The target is a RibD C-terminal domain protein from Bacteroidales, possibly a single domain of the full protein: MATVQILAFITLDGYLAHRTTFPDLWGHPEKYGITRIREDALSRLDPEVSFISLTEWKRGHSGVYLAEATPETLPFTDSLLRFRMADELVLYILPCFQGEGSRLFEGSPDPSTWKLAGTRCFRGDVCRLHYRRVPGG

The starting binder is a nanobody: QVQLQESGGGLVQAGGSLRLSCKASGIIFSKYLMTWYRQAPGKERELVALINSRGKSATVDSVKGRFTISRDNVQNTVYLEMNNLKPEDTAVYYCNARVDLGRRQYWGQGTQVTVSS

This is the structural model for those sequences.
Amino acid sequence: MATVQILAFITLDGYLAHRTTFPDLWGHPEKYGITRIREDALSRLDPEVSFISLTEWKRGHSGVYLAEATPETLPFTDSLLRFRMADELVLYILPCFQGEGSRLFEGSPDPSTWKLAGTRCFRGDVCRLHYRRVPGG
Amino acid sequence: QVQLQESGGGLVQAGGSLRLSCKASGIIFSKYLMTWYRQAPGKERELVALINSRGKSATVDSVKGRFTISRDNVQNTVYLEMNNLKPEDTAVYYCNARVDLGRRQYWGQGTQVTVSS
């Protein structure tokens, strides 16, 4: 079964990071492993995709479909979490407080258990956390 | 005008091979996710294989090891190499193009593949 992966960039105080924050990360995604995450995906998920279609596309093969969480895509990524369609979370933690903005988890997702599958530190005190959903949780 | 034209279908004996082609025009082909679907009589259209703009591909488990998808961005063509064909592979095969899953998609007219026992 294919994997739905959410990629998000979050400040220490839990907000989706503004593009003006940490310009080196946004200008050089290859230095932070972001380019590889995007290239490893079979396709990005457009927010207009139906969950019926996504269920069909997940069946019968392995691979990654990528949903990037931004303020503009937040209703879609919240829905992926709420309806248990997200299989993995890749969270980049930026070493700053932003004090305002949108939060990745504002939609109050159903309780679920996630397993830490990996961590990586990058230049500029940026840390990446990789979580996988625990089946049955 | 966006056009996807499939070719290479036909009648083949079980165990045989076919190569399907889909030539695209009216799009920037190198930016598109290309997909093969098939539809057997009385059944829903199903995904067979896909290949993204960077050449990363997947095939469904029922055809894994027998079917290979590839693309030629110079010729604006996607291919499906089908080996060790079985009667259950009999279907109309459709080419599909989209930028991302959930975006506008374009369909070819389909090409018939018939595998005799």

The site comprises two helical segments of the target (R38 to D40, and E56 and W57), loop residues A41 to D46, E48, V49, G60 and H61, and Y65 on a strand. Numbering is sequential along each chain and follows no antibody scheme. All structures and binding effects are computed rather than measured. Each candidate is compared with the parent sequence, the best design up to that point.

The first candidate is S57G+G102A. Binder S57, in CDR2, grazes target L42, while G102, in CDR3, lies lightly against target D46, E48 and V49. According to the structural model, the pair greatly decreases binding. No reliable bound arrangement emerges, and the loss cannot be assigned to either substitution from this candidate alone.

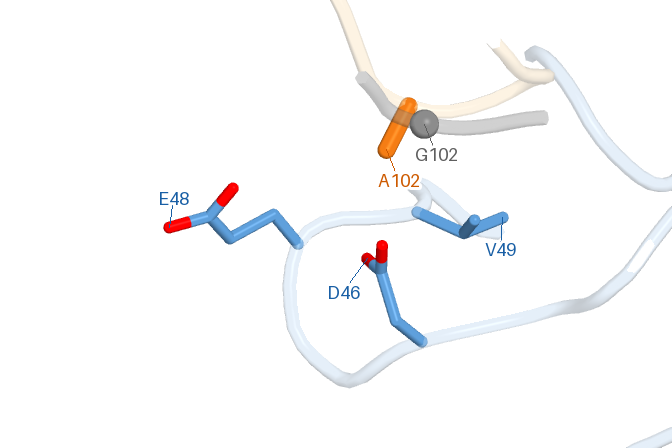
G102A near target D46, E48 and V49, with the old side chain in gray, the new one in orange and target residues in blue. Each close-up shows one of several predicted models, with close polar atoms joined by dashes; some don't hold up in repeat predictions, and the text doesn't count them.

In L50F+T59I, both in CDR2, the original leucine rests on target L42 and W57, and the threonine only brushes G60 and H61. Together the substitutions produce a predicted gain in binding. F50 extends to target H61 and Y65, while I59 stays peripheral. Binder L47 now meets target W57, although binder Y37 loses its hydrogen bond to that residue and L101 leaves target V49. A ring plausibly suits this aromatic patch, but the two effects are not separated. Both substitutions enter the parent sequence.

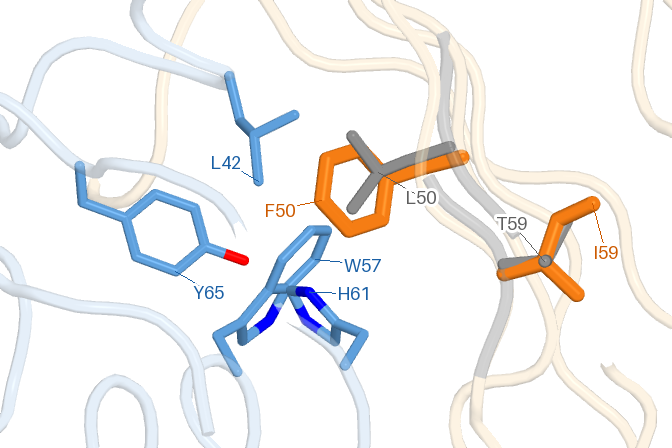
L50F+T59I with target L42, W57, H61 and Y65.

S57D+A58Q alters the serine beside target L42 and a CDR2 alanine lying against L42 and H61. The pair is predicted to leave the nanobody a much poorer binder. Q58 keeps the alanine's contacts and hydrogen-bonds to the backbone of target S62, but D57 finds no stable partner and binder R98 leaves target W57. Either the added charge or the added bulk could be responsible.

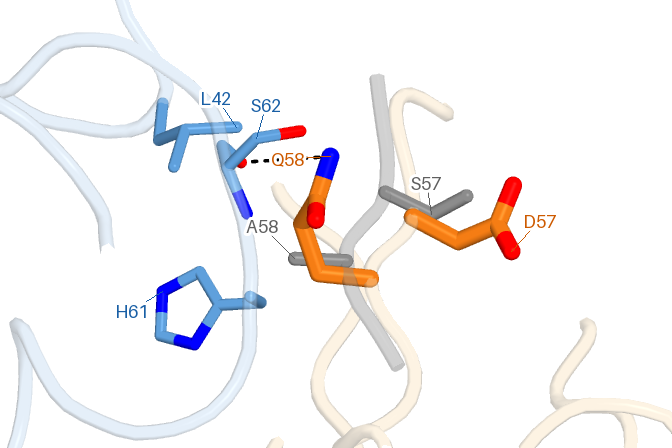
S57D+A58Q with target L42, H61 and S62.

D100E lengthens a CDR3 side chain that lies against target R44. The variant gains predicted affinity. Glutamate touches both R44 and D46 of the target, and neighboring binder L101 gains side-chain contact with target S43. The extra methylene may improve the fit enough to outweigh the like charge of D46. E100 is carried forward.

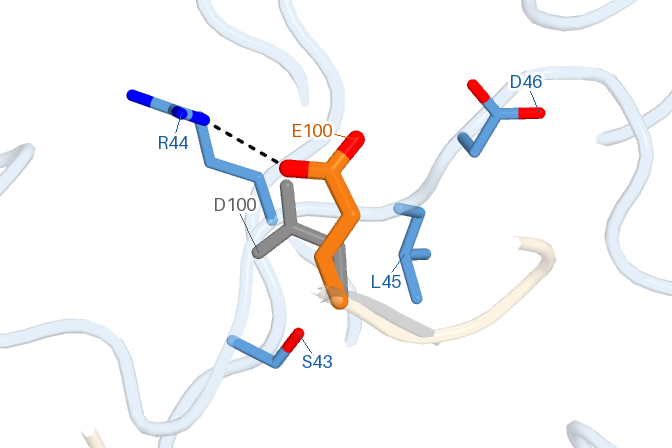
D100E with target S43, R44, L45 and D46.

R98M replaces a CDR3 arginine that leans on target W57. In this variant, the modelled association is stronger than in the parent sequence. Methionine keeps the contact, and the hydrogen bond from binder Y37 to W57 returns. A flexible, uncharged chain is probably easier to bury beside the indole ring. M98 is retained.

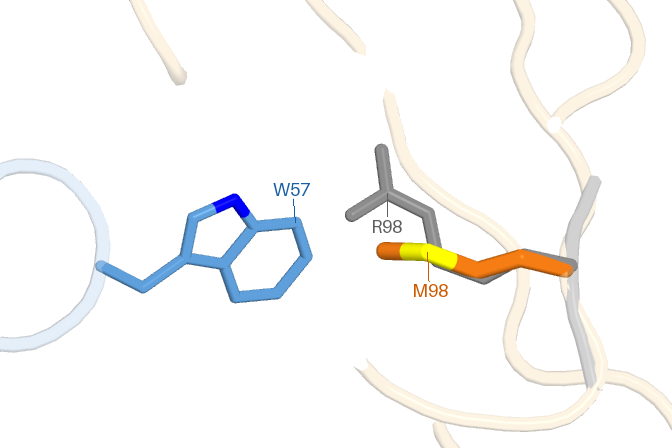
R98M with target W57.

L101F changes a CDR3 leucine that nestles among target S43, L45, W57 and Y65, with its backbone hydrogen-bonded to S43, R44 and D46. The variant is expected to bind far worse. The model cannot settle on a complex, which suggests that the rigid ring fits this recess poorly.

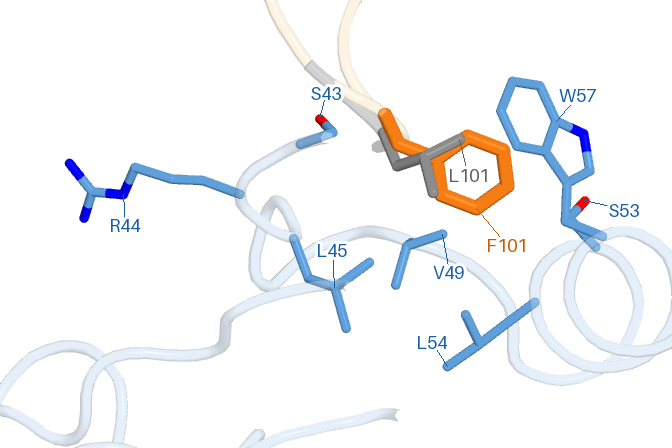
L101F with target S43, R44, L45, V49, S53, L54 and W57.

F50L restores the starting leucine in place of the ring that contacts target L42, W57, H61 and Y65. According to the model, binding is essentially unaffected. L50 reaches only L42, and binder L33, T35 and L47 lose contact with W57, while binder N52 settles against L42. The contacts do not explain this tolerance, but the ring appears dispensable in this background. The parent sequence keeps F50.

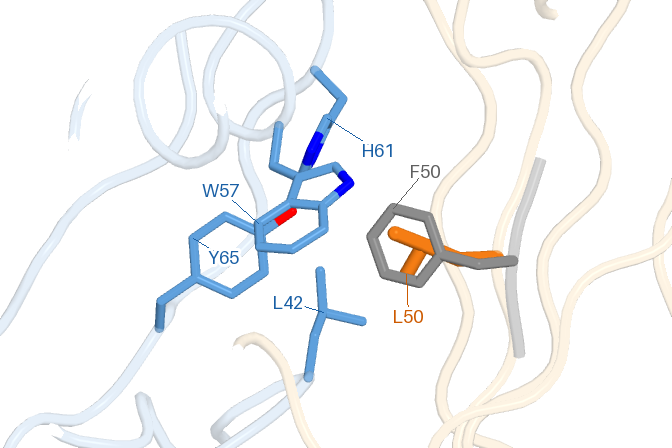
F50L with target L42, W57, H61 and Y65.

L33V shortens a CDR1 side chain that rests on target W57. Introduced into the parent sequence, it produces a large loss in computed binding. Valine merely skims target S43, and binder L47, F50 and E100 lose their contacts with target W57, H61 and D46, respectively. The smaller residue may leave a gap that unsettles the wider interface.

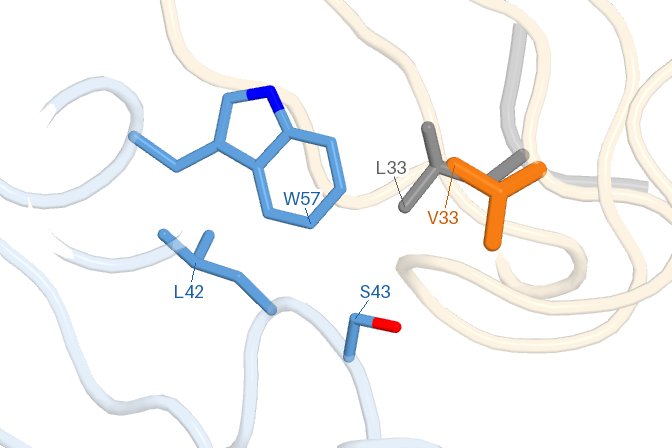
L33V with target L42, S43 and W57.

L33I+F50L replaces both the leucine on target W57 and the phenylalanine spanning L42, W57, H61 and Y65. The result is predicted to be about as good a binder as the parent sequence, which stays in place. I33 lies against target S43 and L50 against L42; binder V60 gains target G60, and E100 loses target R44. Since isoleucine also gives up W57, valine's deficit more likely reflects its size than that particular contact, although the second substitution complicates the comparison.

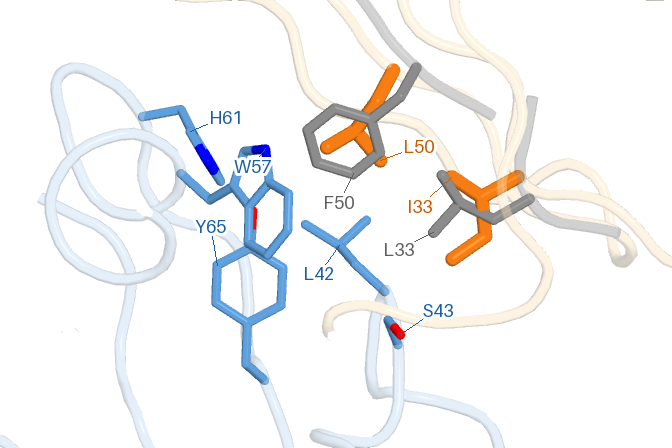
L33I+F50L with target L42, S43, W57, H61 and Y65.

G102A, now alone, adds a methyl group where the binder skirts target D46, E48 and V49. The variant loses much of its predicted affinity and has no dependable docked position. Glycine may permit a close approach or a backbone turn that alanine hinders. This substitution could by itself account for the first candidate's result.

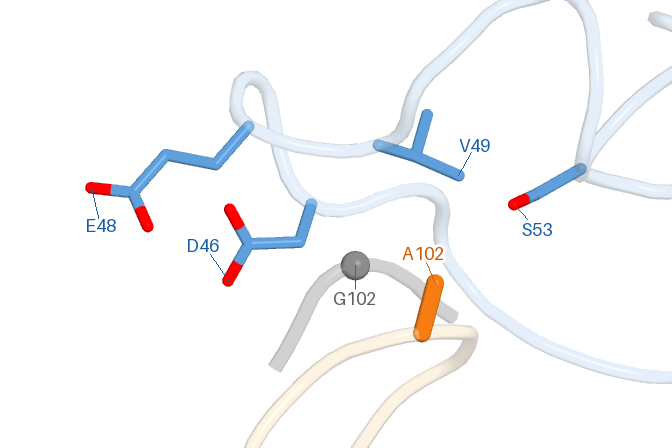
G102A with target D46, E48, V49 and S53.

F50G removes the side chain that bridges target L42, W57, H61 and Y65. The modelled association is far weaker than in the parent sequence, with no well-defined complex. Given that leucine is tolerated, the position seems to require hydrophobic bulk, though glycine could also destabilize the nanobody itself.

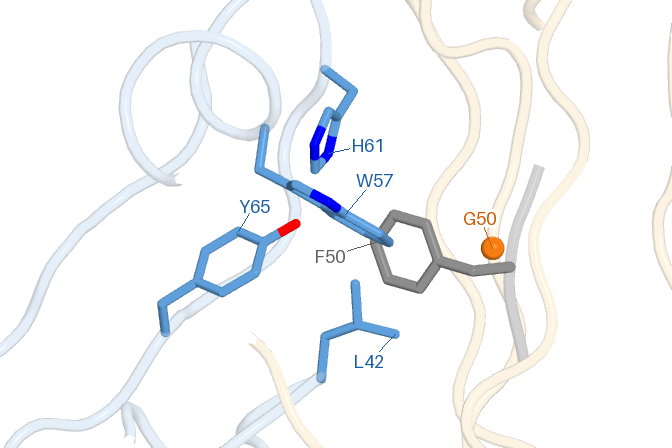
F50G with target L42, W57, H61 and Y65.

G102L places a branched hydrophobic residue at the glycine bordering target D46, E48 and V49. The variant is expected to bind much worse. It yields no trustworthy binding mode, consistent with a position that has little room for a side chain.

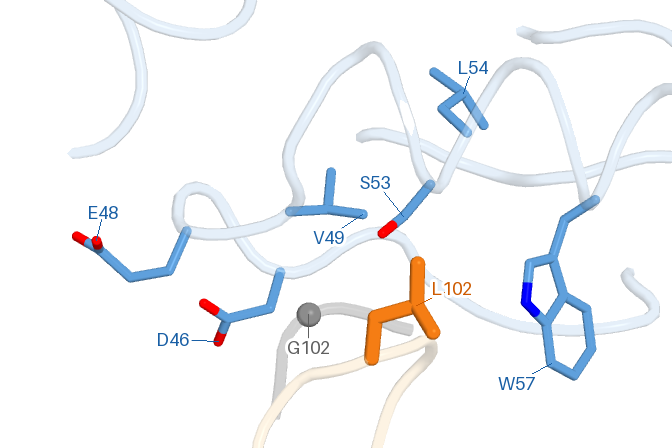
G102L, laid onto the parent's pose, with target D46, E48, V49, S53, L54 and W57.

R54Q replaces a CDR2 arginine that lies along target E39 and hydrogen-bonds to the backbone of R38, E39 and A41. According to the model, it decreases binding. Glutamine still touches E39 but makes none of those hydrogen bonds, and binder K56 leaves target L42. Arginine's reach and positive charge probably suit the backbone carbonyls of this acidic segment.

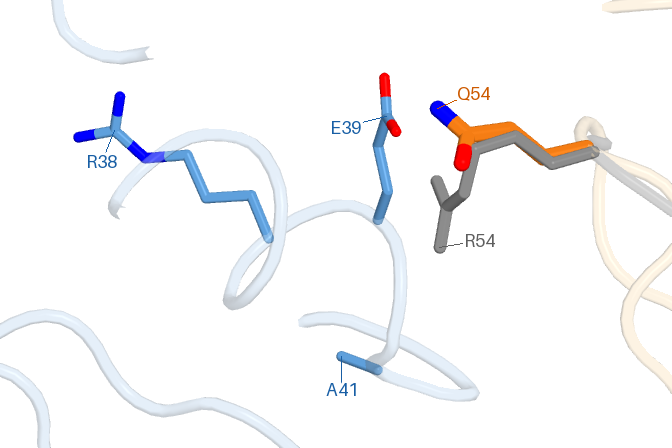
R54Q with target R38, E39 and A41.

E100L removes the carboxylate that sits against target R44 and close to the like charge of D46. It produces a large predicted loss in binding. Leucine touches both residues and avoids the repulsion, so the contacts alone do not explain the result. Attraction to R44 may matter, or this polar surface may disfavor a hydrophobic neighbor.

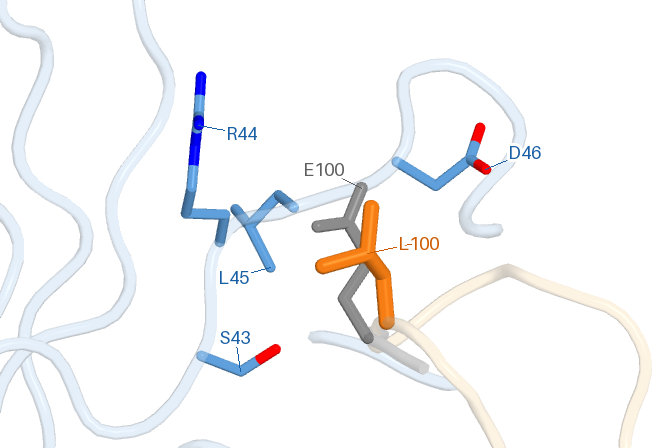
E100L with target S43, R44, L45 and D46.

G102D introduces an acid at the glycine next to target D46, E48 and V49. It is predicted to leave a far poorer binder, again without a credible complex. Repulsion from D46 and E48 may contribute, but the similar results with alanine and leucine point to space or backbone geometry.

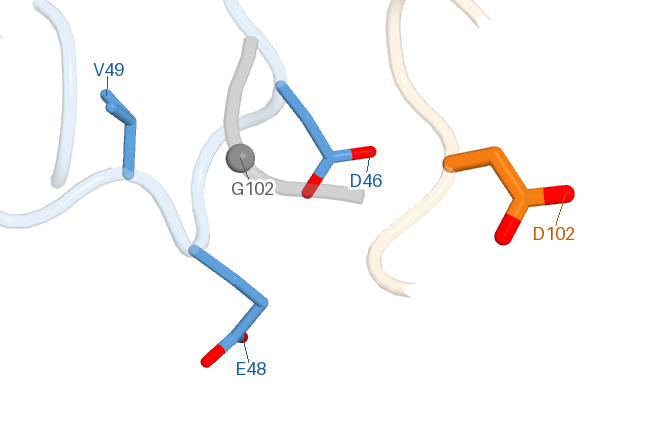
G102D, laid onto the parent's pose, with target D46, E48 and V49.

S57T+L101F changes the serine at the edge of target L42 and the leucine seated among S43, L45, W57 and Y65. The variant is expected to bind far worse. T57 remains marginal, while F101 keeps L45 and W57 and reaches V49 and L54, but loses Y65 and the backbone hydrogen bond with R44. Binder L33, R54 and E100 also lose contacts. Because L101F alone has a similar effect, the ring is the likelier cause.

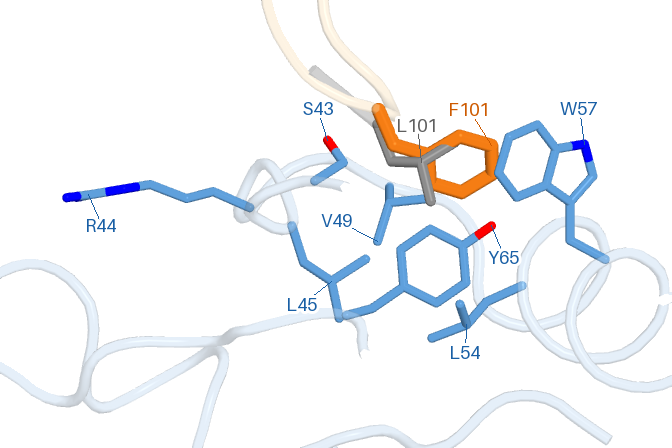
L101F with target S43, R44, L45, V49, L54, W57 and Y65.

The best design overall is L50F+T59I+R98M+D100E, which has a confidently modelled interface and is predicted to bind far better than the starting nanobody: QVQLQESGGGLVQAGGSLRLSCKASGIIFSKYLMTWYRQAPGKERELVAFINSRGKSAIVDSVKGRFTISRDNVQNTVYLEMNNLKPEDTAVYYCNAMVELGRRQYWGQGTQVTVSS

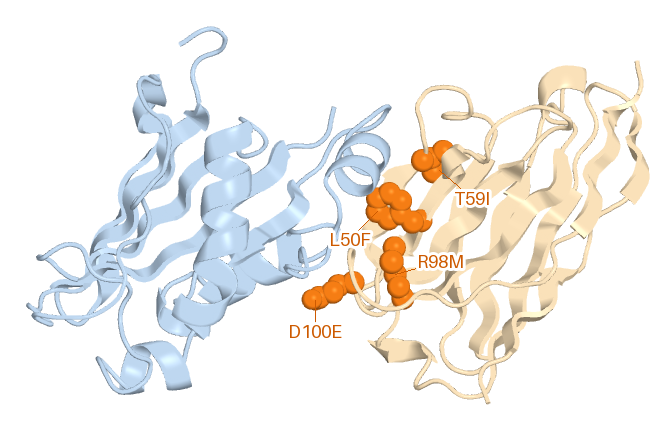
The final complex, with the target in pale blue, the binder in pale orange and side chains that differ from the start as orange spheres.

For this target, the predictions favor a largely hydrophobic surface around its W57 and L42. On the binder, that means methionine over arginine at 98, phenylalanine or leucine at 50, and leucine at 33, where isoleucine is also tolerated alongside L50. Along the target's S43 to D46 loop, they favor glutamate at binder position 100, leucine at 101 with its backbone hydrogen bonds intact, and glycine at 102. At the target's R38 to A41 segment, they favor arginine at binder position 54. The binder's Y37 hydrogen bond to W57 and R103 salt bridge to D46 complement these contacts but are untested by substitution, and I59 is never assessed alone. The predictions argue against shrinking binder position 33 to valine or 50 to glycine, glutamine at 54, the S57D+A58Q pair, leucine at 100, phenylalanine at 101, and every side chain tried at 102.